# Designing a minibinder for a NIPSNAP domain-containing protein

Our target is a NIPSNAP domain-containing protein.

Target sequence: MKVIMRTTVKIVPGKMAEYMEVDKKGEAIAIRAGGSPWKRYGCLSGDSSHTLVYDTEFDSLAAMEAFLEKMFADPERQQLIAKSDACIVSHENELLMPMPMH

Starting binder sequence: MPFATLNALTEAIRKKHPDVRVNPILLKSTSSSRDIDVMLLVRTDDPEIIRSIAEELRAFGASIEDAREFLDESGAGEEVFMFFIRL

This is the structural model for those sequences.
């Protein structure tokens, strides 16, 4: 069963450029851990200036866990975390599954 | 730092239970609050391991807000125990 992780990040005003540098490095780490290139969205409604939304799809919960374990173990990711946290006002994740419909 | 706290908690649990797959997911963190909402995924059906991890979470200072069982059917069918915690 596929799992979707939807991430919503709100960025400290004035730190978007710094955050985008962190984001690029984070995506490179994610790709070598077996993830896909990130699908990034800005907000058309609400706070469009400082909010980013990401969707990441995994073939299963187990596949997501294997990916997270590789990310957790990556020394470059561990160094990047502090820089990422300094740019972020808030970080939210939602885990979604396909809903069976007729 | 939400991820530093999450890493420390996860390492403590993994050190005590090295044969159990344990993975945290940050659900919510804001700069206006020190509270961090986390889902901890634990691949076990052993009630003694679940109880031991609950004790570790409380000793770390987390509150357990909810807990759920999930059957992951993407293969051999494994039980996943989900803790919903606040740090």

Every structure and every effect of a sequence change here is computed rather than measured.

## Round 1: I25V

We begin with I25V, in the binder's first strand. Ile25 nestles among the target's Met5, Met64, Leu68 and Leu95. With valine in place, the binder is predicted to bind about as well as before.

The shorter side chain reaches only Leu95 of that hydrophobic patch, so a smaller nonpolar residue is apparently enough. The starting design remains our baseline, the best design so far.

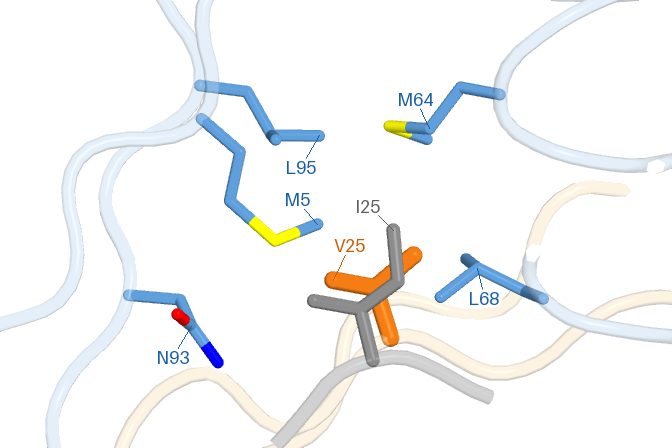
I25V, with the old side chain in gray, the new one in orange, and target residues including Met5, Met64, Leu68 and Leu95 in blue. Dashes in these pictures mark polar contacts in a single prediction; the discussion ignores those that don't recur across predictions.

## Round 2: M1V/S31Y/L41R/R43E

Now take M1V/S31Y/L41R/R43E. In the binder's loops, Met1 grazes target Asp85 and Ser31 pairs its backbone with target Val89. On the second strand, Leu41 touches target Glu65, and Arg43 forms a salt bridge to it. Bearing these substitutions, the binder is expected to bind far less strongly.

No reliable binding arrangement emerges. Putting a negative charge beside target Glu65 could be costly, but we cannot separate the substitutions.

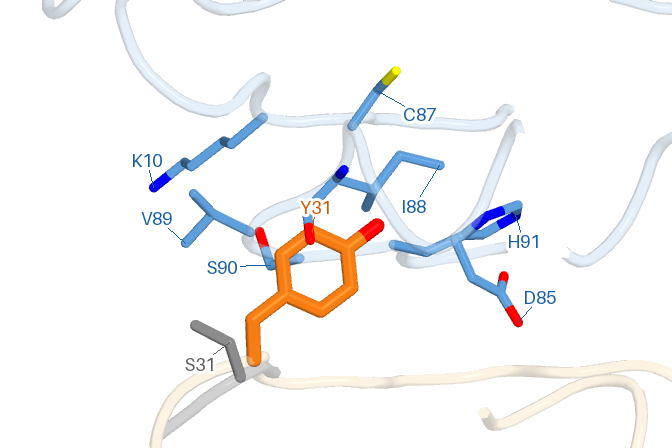
S31Y, laid onto the earlier design's pose, near target Asp85, Ile88 and Val89.

## Round 3: M82F

M82F takes us to the fourth strand, where Met82 only just reaches target Leu61. This substitution is expected to strengthen the complex.

Phe82 now rests against that leucine, and its broad, rigid ring probably offers a better hydrophobic surface than flexible methionine. We carry M82F forward into the baseline.

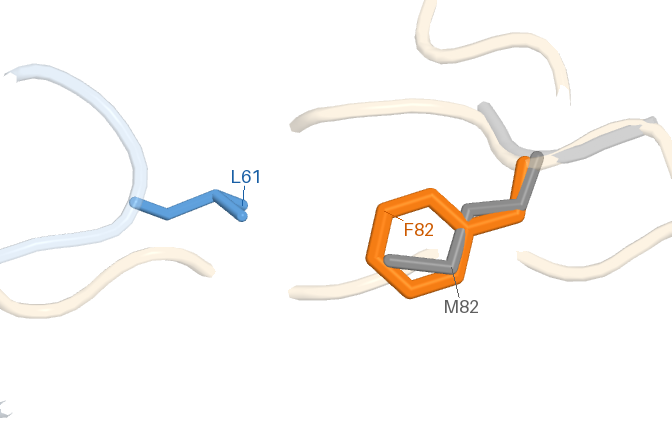
M82F beside target Leu61.

## Round 4: E11R/I25E/K28Y/F70L

Next comes E11R/I25E/K28Y/F70L. The binder's Glu11, on the first helix, touches target Phe72, and Ile25 occupies the hydrophobic patch. Lys28 forms a salt bridge with target Glu92, while Phe70, on the third strand, meets target Met1 and Leu61. Against the baseline, this variant loses heavily on predicted affinity.

Its placement is too uncertain to read contacts from. Burying a charge at position 25 is a reasonable suspect, though the other substitutions may contribute.

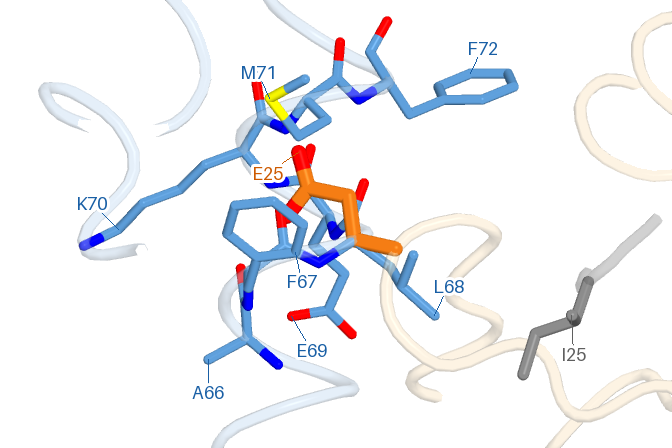
I25E, laid onto the earlier design's pose, near target Leu68, Glu69 and Phe72.

## Round 5: M1G

M1G removes the binder's first side chain, which in the current baseline lies against target Ala82. The variant roughly keeps its predicted affinity.

Gly1 merely brushes target Asp85, suggesting that the methionine contact contributes little. The baseline stays as it is.

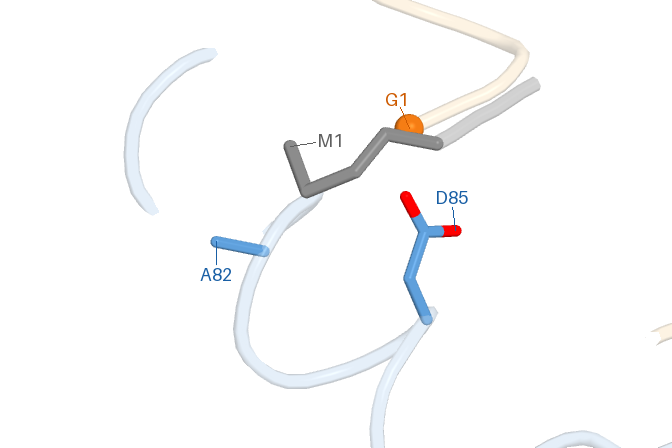
M1G with target Ala82 and Asp85.

## Round 6: F3L/R21A/N23D/L26F

Consider F3L/R21A/N23D/L26F. The binder's Phe3 touches target Ile81 and His91, and Leu26 contacts target His91 and Asn93. Arg21 forms a salt bridge to target Glu69, to which binder Asn23 also hydrogen-bonds. In the prediction, this mutant looks like a large step backward.

We get no trustworthy picture of the complex. Removing a positive charge and adding a negative one near target Glu69 may be unfavorable, but no single substitution can take the blame.

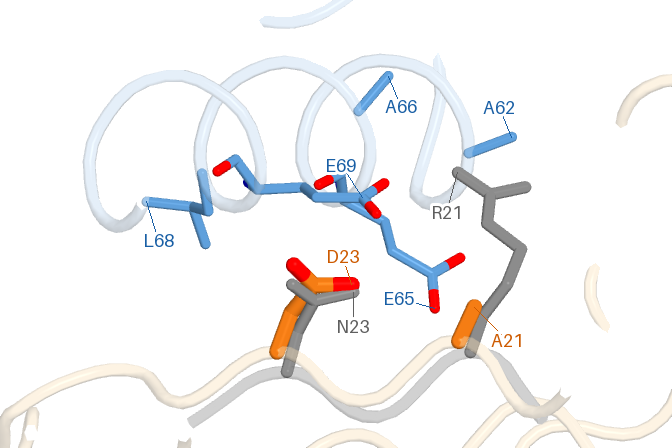
N23D and R21A with target Glu65, Leu68 and Glu69.

## Round 7: N23K

N23K changes that first-strand asparagine alone. Asn23 fits against target Glu65, Leu68 and Glu69, hydrogen-bonding to the last. With lysine in place, the binder is predicted to bind far worse.

Lys23 hardly reaches either glutamate, and the hydrogen bond disappears. The first helix also loses contacts with target Phe72 and His91. Fit seems to matter more here than complementary charge.

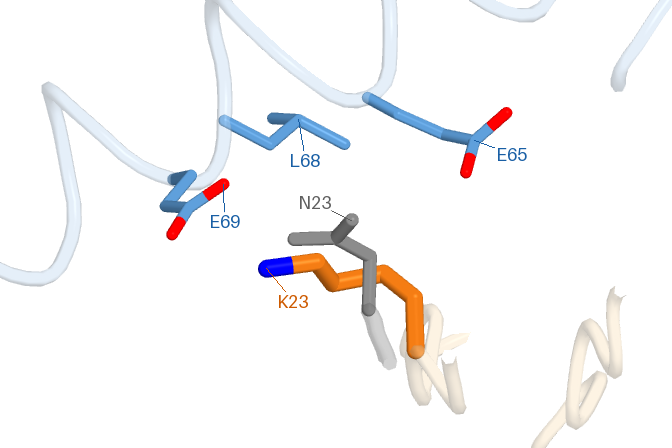
N23K with target Glu65, Leu68 and Glu69.

## Round 8: F3G/V22A/T30H/S31R

Now for F3G/V22A/T30H/S31R. The binder's Phe3 leans on target Ile81 and His91, Val22 has no steady partner, Thr30 touches target Ser90, and Ser31 pairs with target Val89. Bearing these substitutions, the binder is predicted to bind more strongly.

Gly3 makes a backbone hydrogen bond to target Asp85, Ala22 still lacks a steady contact, and His30 touches target Val89 and Ser90. Arg31 keeps the pairing and adds hydrogen bonds to the target backbone at Asp85, Ala86 and Ile88. Arginine suits the exposed carbonyls at a helix end, though the credit belongs to the set. Binder Lys28 loses its salt bridge along the way. All four substitutions enter the baseline.

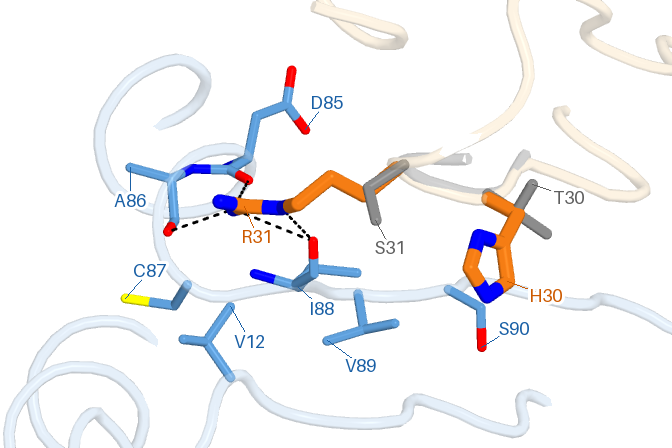
S31R and T30H with target Asp85, Ala86, Ile88, Val89 and Ser90.

## Round 9: R21T

R21T replaces the loop arginine that forms a salt bridge with target Glu69. The substitution is expected to weaken the complex.

Thr21 still touches the glutamate but cannot balance its charge. The binder's Thr10, Glu11 and Arg14 also lose target Phe72, while its Pro24 picks up that ring. Both the lost charge pair and this rearrangement may matter.

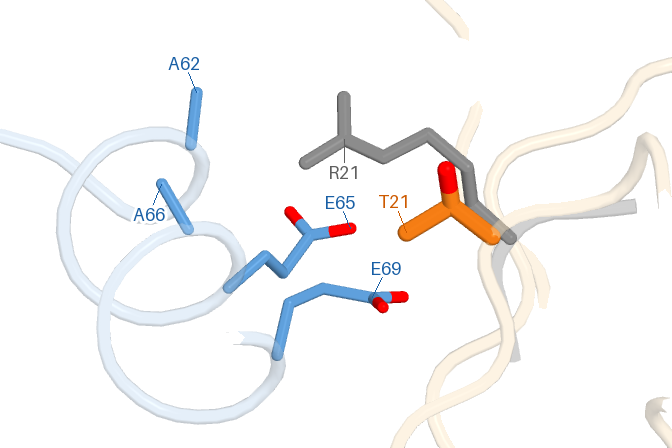
R21T with target Glu65 and Glu69.

## Round 10: A4K/N7V/T10Y/N23H

A4K/N7V/T10Y/N23H mostly concerns the first helix. Ala4 skims target Ile81 and Asp85, while Asn7 and Thr10 touch target Phe72. Binder Asn7 and Asn23 hydrogen-bond to target Gln78 and Glu69, respectively. Against the baseline, the variant roughly ties on predicted affinity.

Lys4 meets target Ala82, Val7 and Tyr10 touch target Phe72, and Tyr10 and His23 both hydrogen-bond to target Glu69. These contacts may offset losses that include binder Arg21's salt bridge. We keep the baseline.

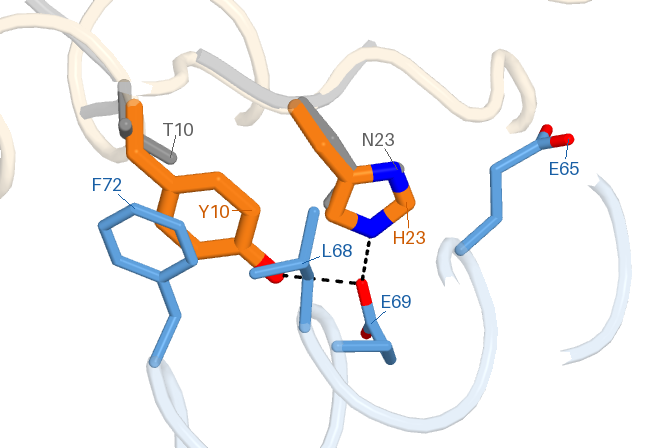
N23H and T10Y with target Glu65, Leu68, Glu69 and Phe72.

## Round 11: N23E/I25M/K28Q/S29T

N23E/I25M/K28Q/S29T runs along the first strand. Asn23 hydrogen-bonds to target Glu69, Ile25 fills the hydrophobic patch, Lys28 touches target Glu92, and Ser29 pairs with target His91. This variant loses a great deal of predicted affinity.

Gln28 and Thr29 keep their partners, and Met25 gives up target Met64 and Leu68 while reaching Asn93. Glu23 brings a negative charge close to target Glu69. Repulsion is a plausible cause, although this round does not isolate it.

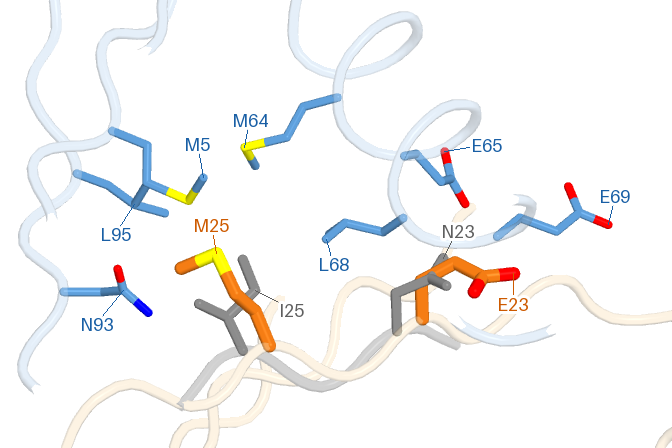
I25M and N23E with target Met5, Glu65, Leu68, Glu69 and Leu95.

## Round 12: L27S

L27S alters a first-strand residue whose contact with target Asn93 is backbone to backbone. As modelled, the mutant looks like a step backward.

Ser27 keeps that hydrogen bond, although neighboring Lys28 loses touch with target Glu92. The contacts offer little explanation; perhaps leucine helps hold the binder's strand in shape.

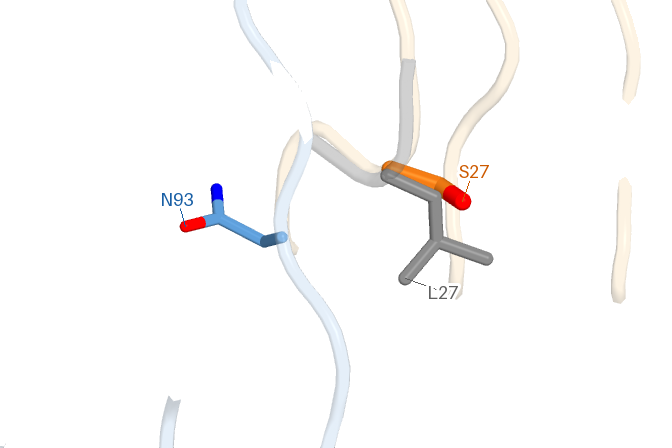
L27S beside target Asn93.

## Round 13: T10H

T10H returns us to the first helix, where Thr10 lies against target Phe72. With histidine in place, predicted binding is about the same.

His10 keeps the ring contact, while the binder's Asn7, Glu11 and Arg14 lose theirs, and Asn7 gains a hydrogen bond to target Arg77. This surface appears to accept several arrangements. Thr10 stays in the baseline.

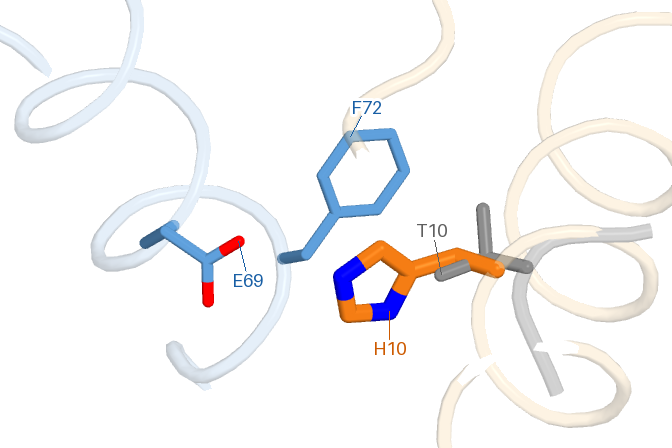
T10H with target Glu69 and Phe72.

## Round 14: L27Y

L27Y puts an aromatic ring in place of Leu27, the backbone partner of target Asn93. Bearing this substitution, the binder is expected to bind less strongly.

The backbone bond again survives, while binder Leu41 loses contact with target Glu65. Since both small serine and large tyrosine fall short, leucine's shape and hydrophobicity may support the binder's own fold.

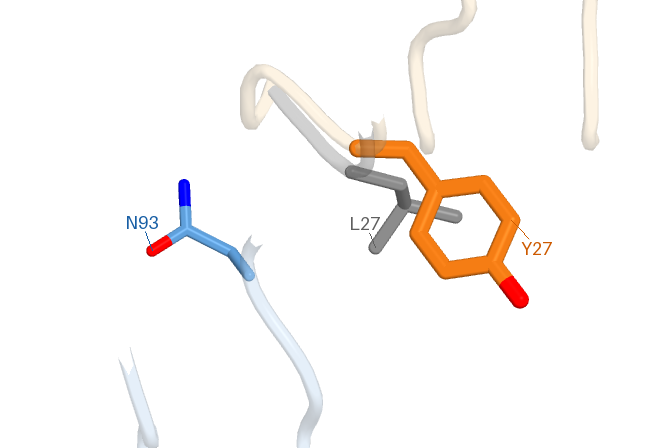
L27Y beside target Asn93.

## Round 15: A4L

A4L enlarges Ala4, near the start of the first helix, which has only glancing contact with target Ile81 and Asp85. This is expected to leave the strength of the complex essentially unchanged.

Leu4 settles against target Ile81, and its backbone hydrogen-bonds to target Asp85. The added contacts apparently bring little net benefit, and we keep alanine.

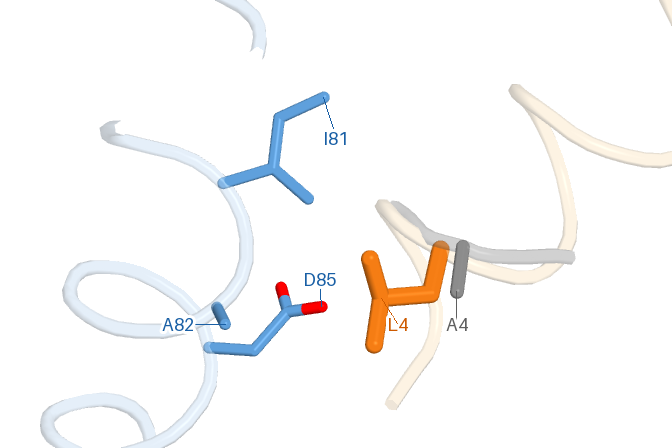
A4L with target Ile81, Ala82 and Asp85.

## Round 16: R31Y

R31Y replaces the loop arginine that hydrogen-bonds to the target backbone at Asp85, Ala86 and Ile88. Against the baseline, the variant loses by a wide margin on predicted affinity.

Tyr31 still pairs with target Val89 and now touches target Val12, but the arginine's side-chain hydrogen bonds are gone. This site probably favors a group that can donate to several carbonyls at once.

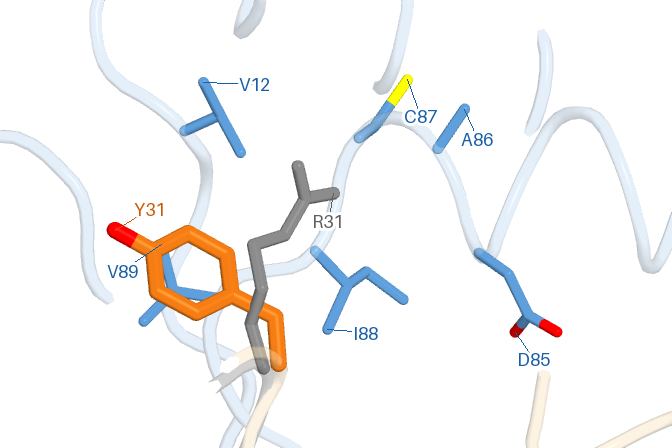
R31Y with target Val12, Asp85, Ala86, Ile88 and Val89.

## Round 17: R14V

R14V shortens Arg14, a first-helix residue resting on target Phe72. The variant loses predicted affinity.

Val14 has no steady target contact, and binder Glu11 also leaves the ring. Yet those contacts vanish without net cost in rounds 10 and 13, so they cannot be the whole explanation. Valine's poor fit to helical structure may contribute.

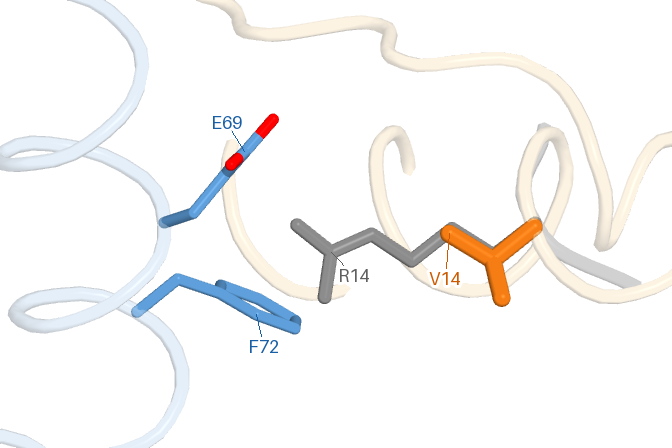
R14V with target Glu69 and Phe72.

## Round 18: A4V

A4V puts a branched side chain where Ala4 lightly brushes target Ile81 and Asp85. Honestly, the prediction for this mutant looks like a wash.

Val4 contacts target Ile81 and Ala82, with a backbone hydrogen bond to target Asp85. As with leucine, extra contact here seems to add little, and the baseline stands.

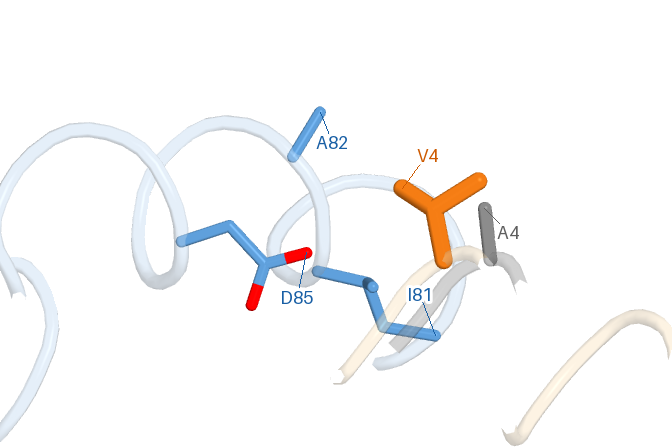
A4V with target Ile81, Ala82 and Asp85.

## What this target wants from a binder

Our best design comes from round 8 and carries F3G/V22A/T30H/S31R/M82F. It is predicted to bind better than the starting design, with a confidently modelled interface.

Final binder sequence: MPGATLNALTEAIRKKHPDVRANPILLKSHRSSRDIDVMLLVRTDDPEIIRSIAEELRAFGASIEDAREFLDESGAGEEVFFFFIRL

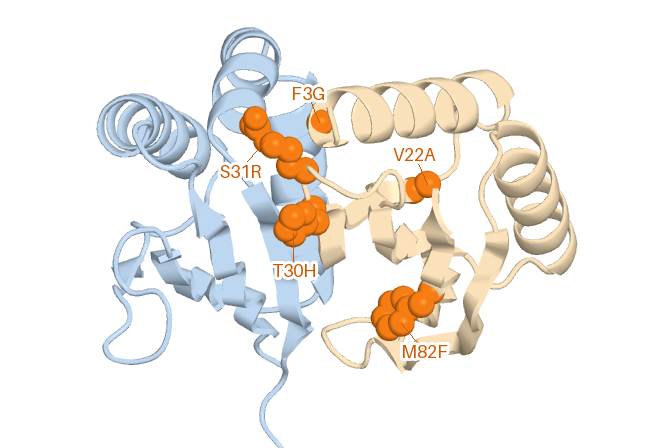
The whole final complex, with the target in pale blue, the binder in pale orange, and side chains that differ from the start as orange spheres.

The predictions favor a binder that pairs its backbone, at positions 27, 29 and 31, with target Asn93, His91 and Val89. At position 31 they strongly prefer arginine to tyrosine, probably for its hydrogen bonds to the target backbone. At position 27 they prefer leucine to serine or tyrosine.

They also favor nonpolar side chains on the target's hydrophobic surfaces: isoleucine or valine at binder position 25, facing target Leu95, and phenylalanine at 82, facing target Leu61. Near target Glu65 and Glu69, the best design retains arginines at 21 and 43 and a neutral hydrogen-bonding residue at 23. Asparagine serves there, and histidine is tolerated in one combination. The first helix covers target Phe72, with arginine preferred to valine at 14, while binder positions 1, 4 and 10 allow variety.

The predictions argue against lysine at binder position 23 and threonine at 21. More tentatively, because these appear only alongside other substitutions, they argue against acidic residues at 23, 25 and 43.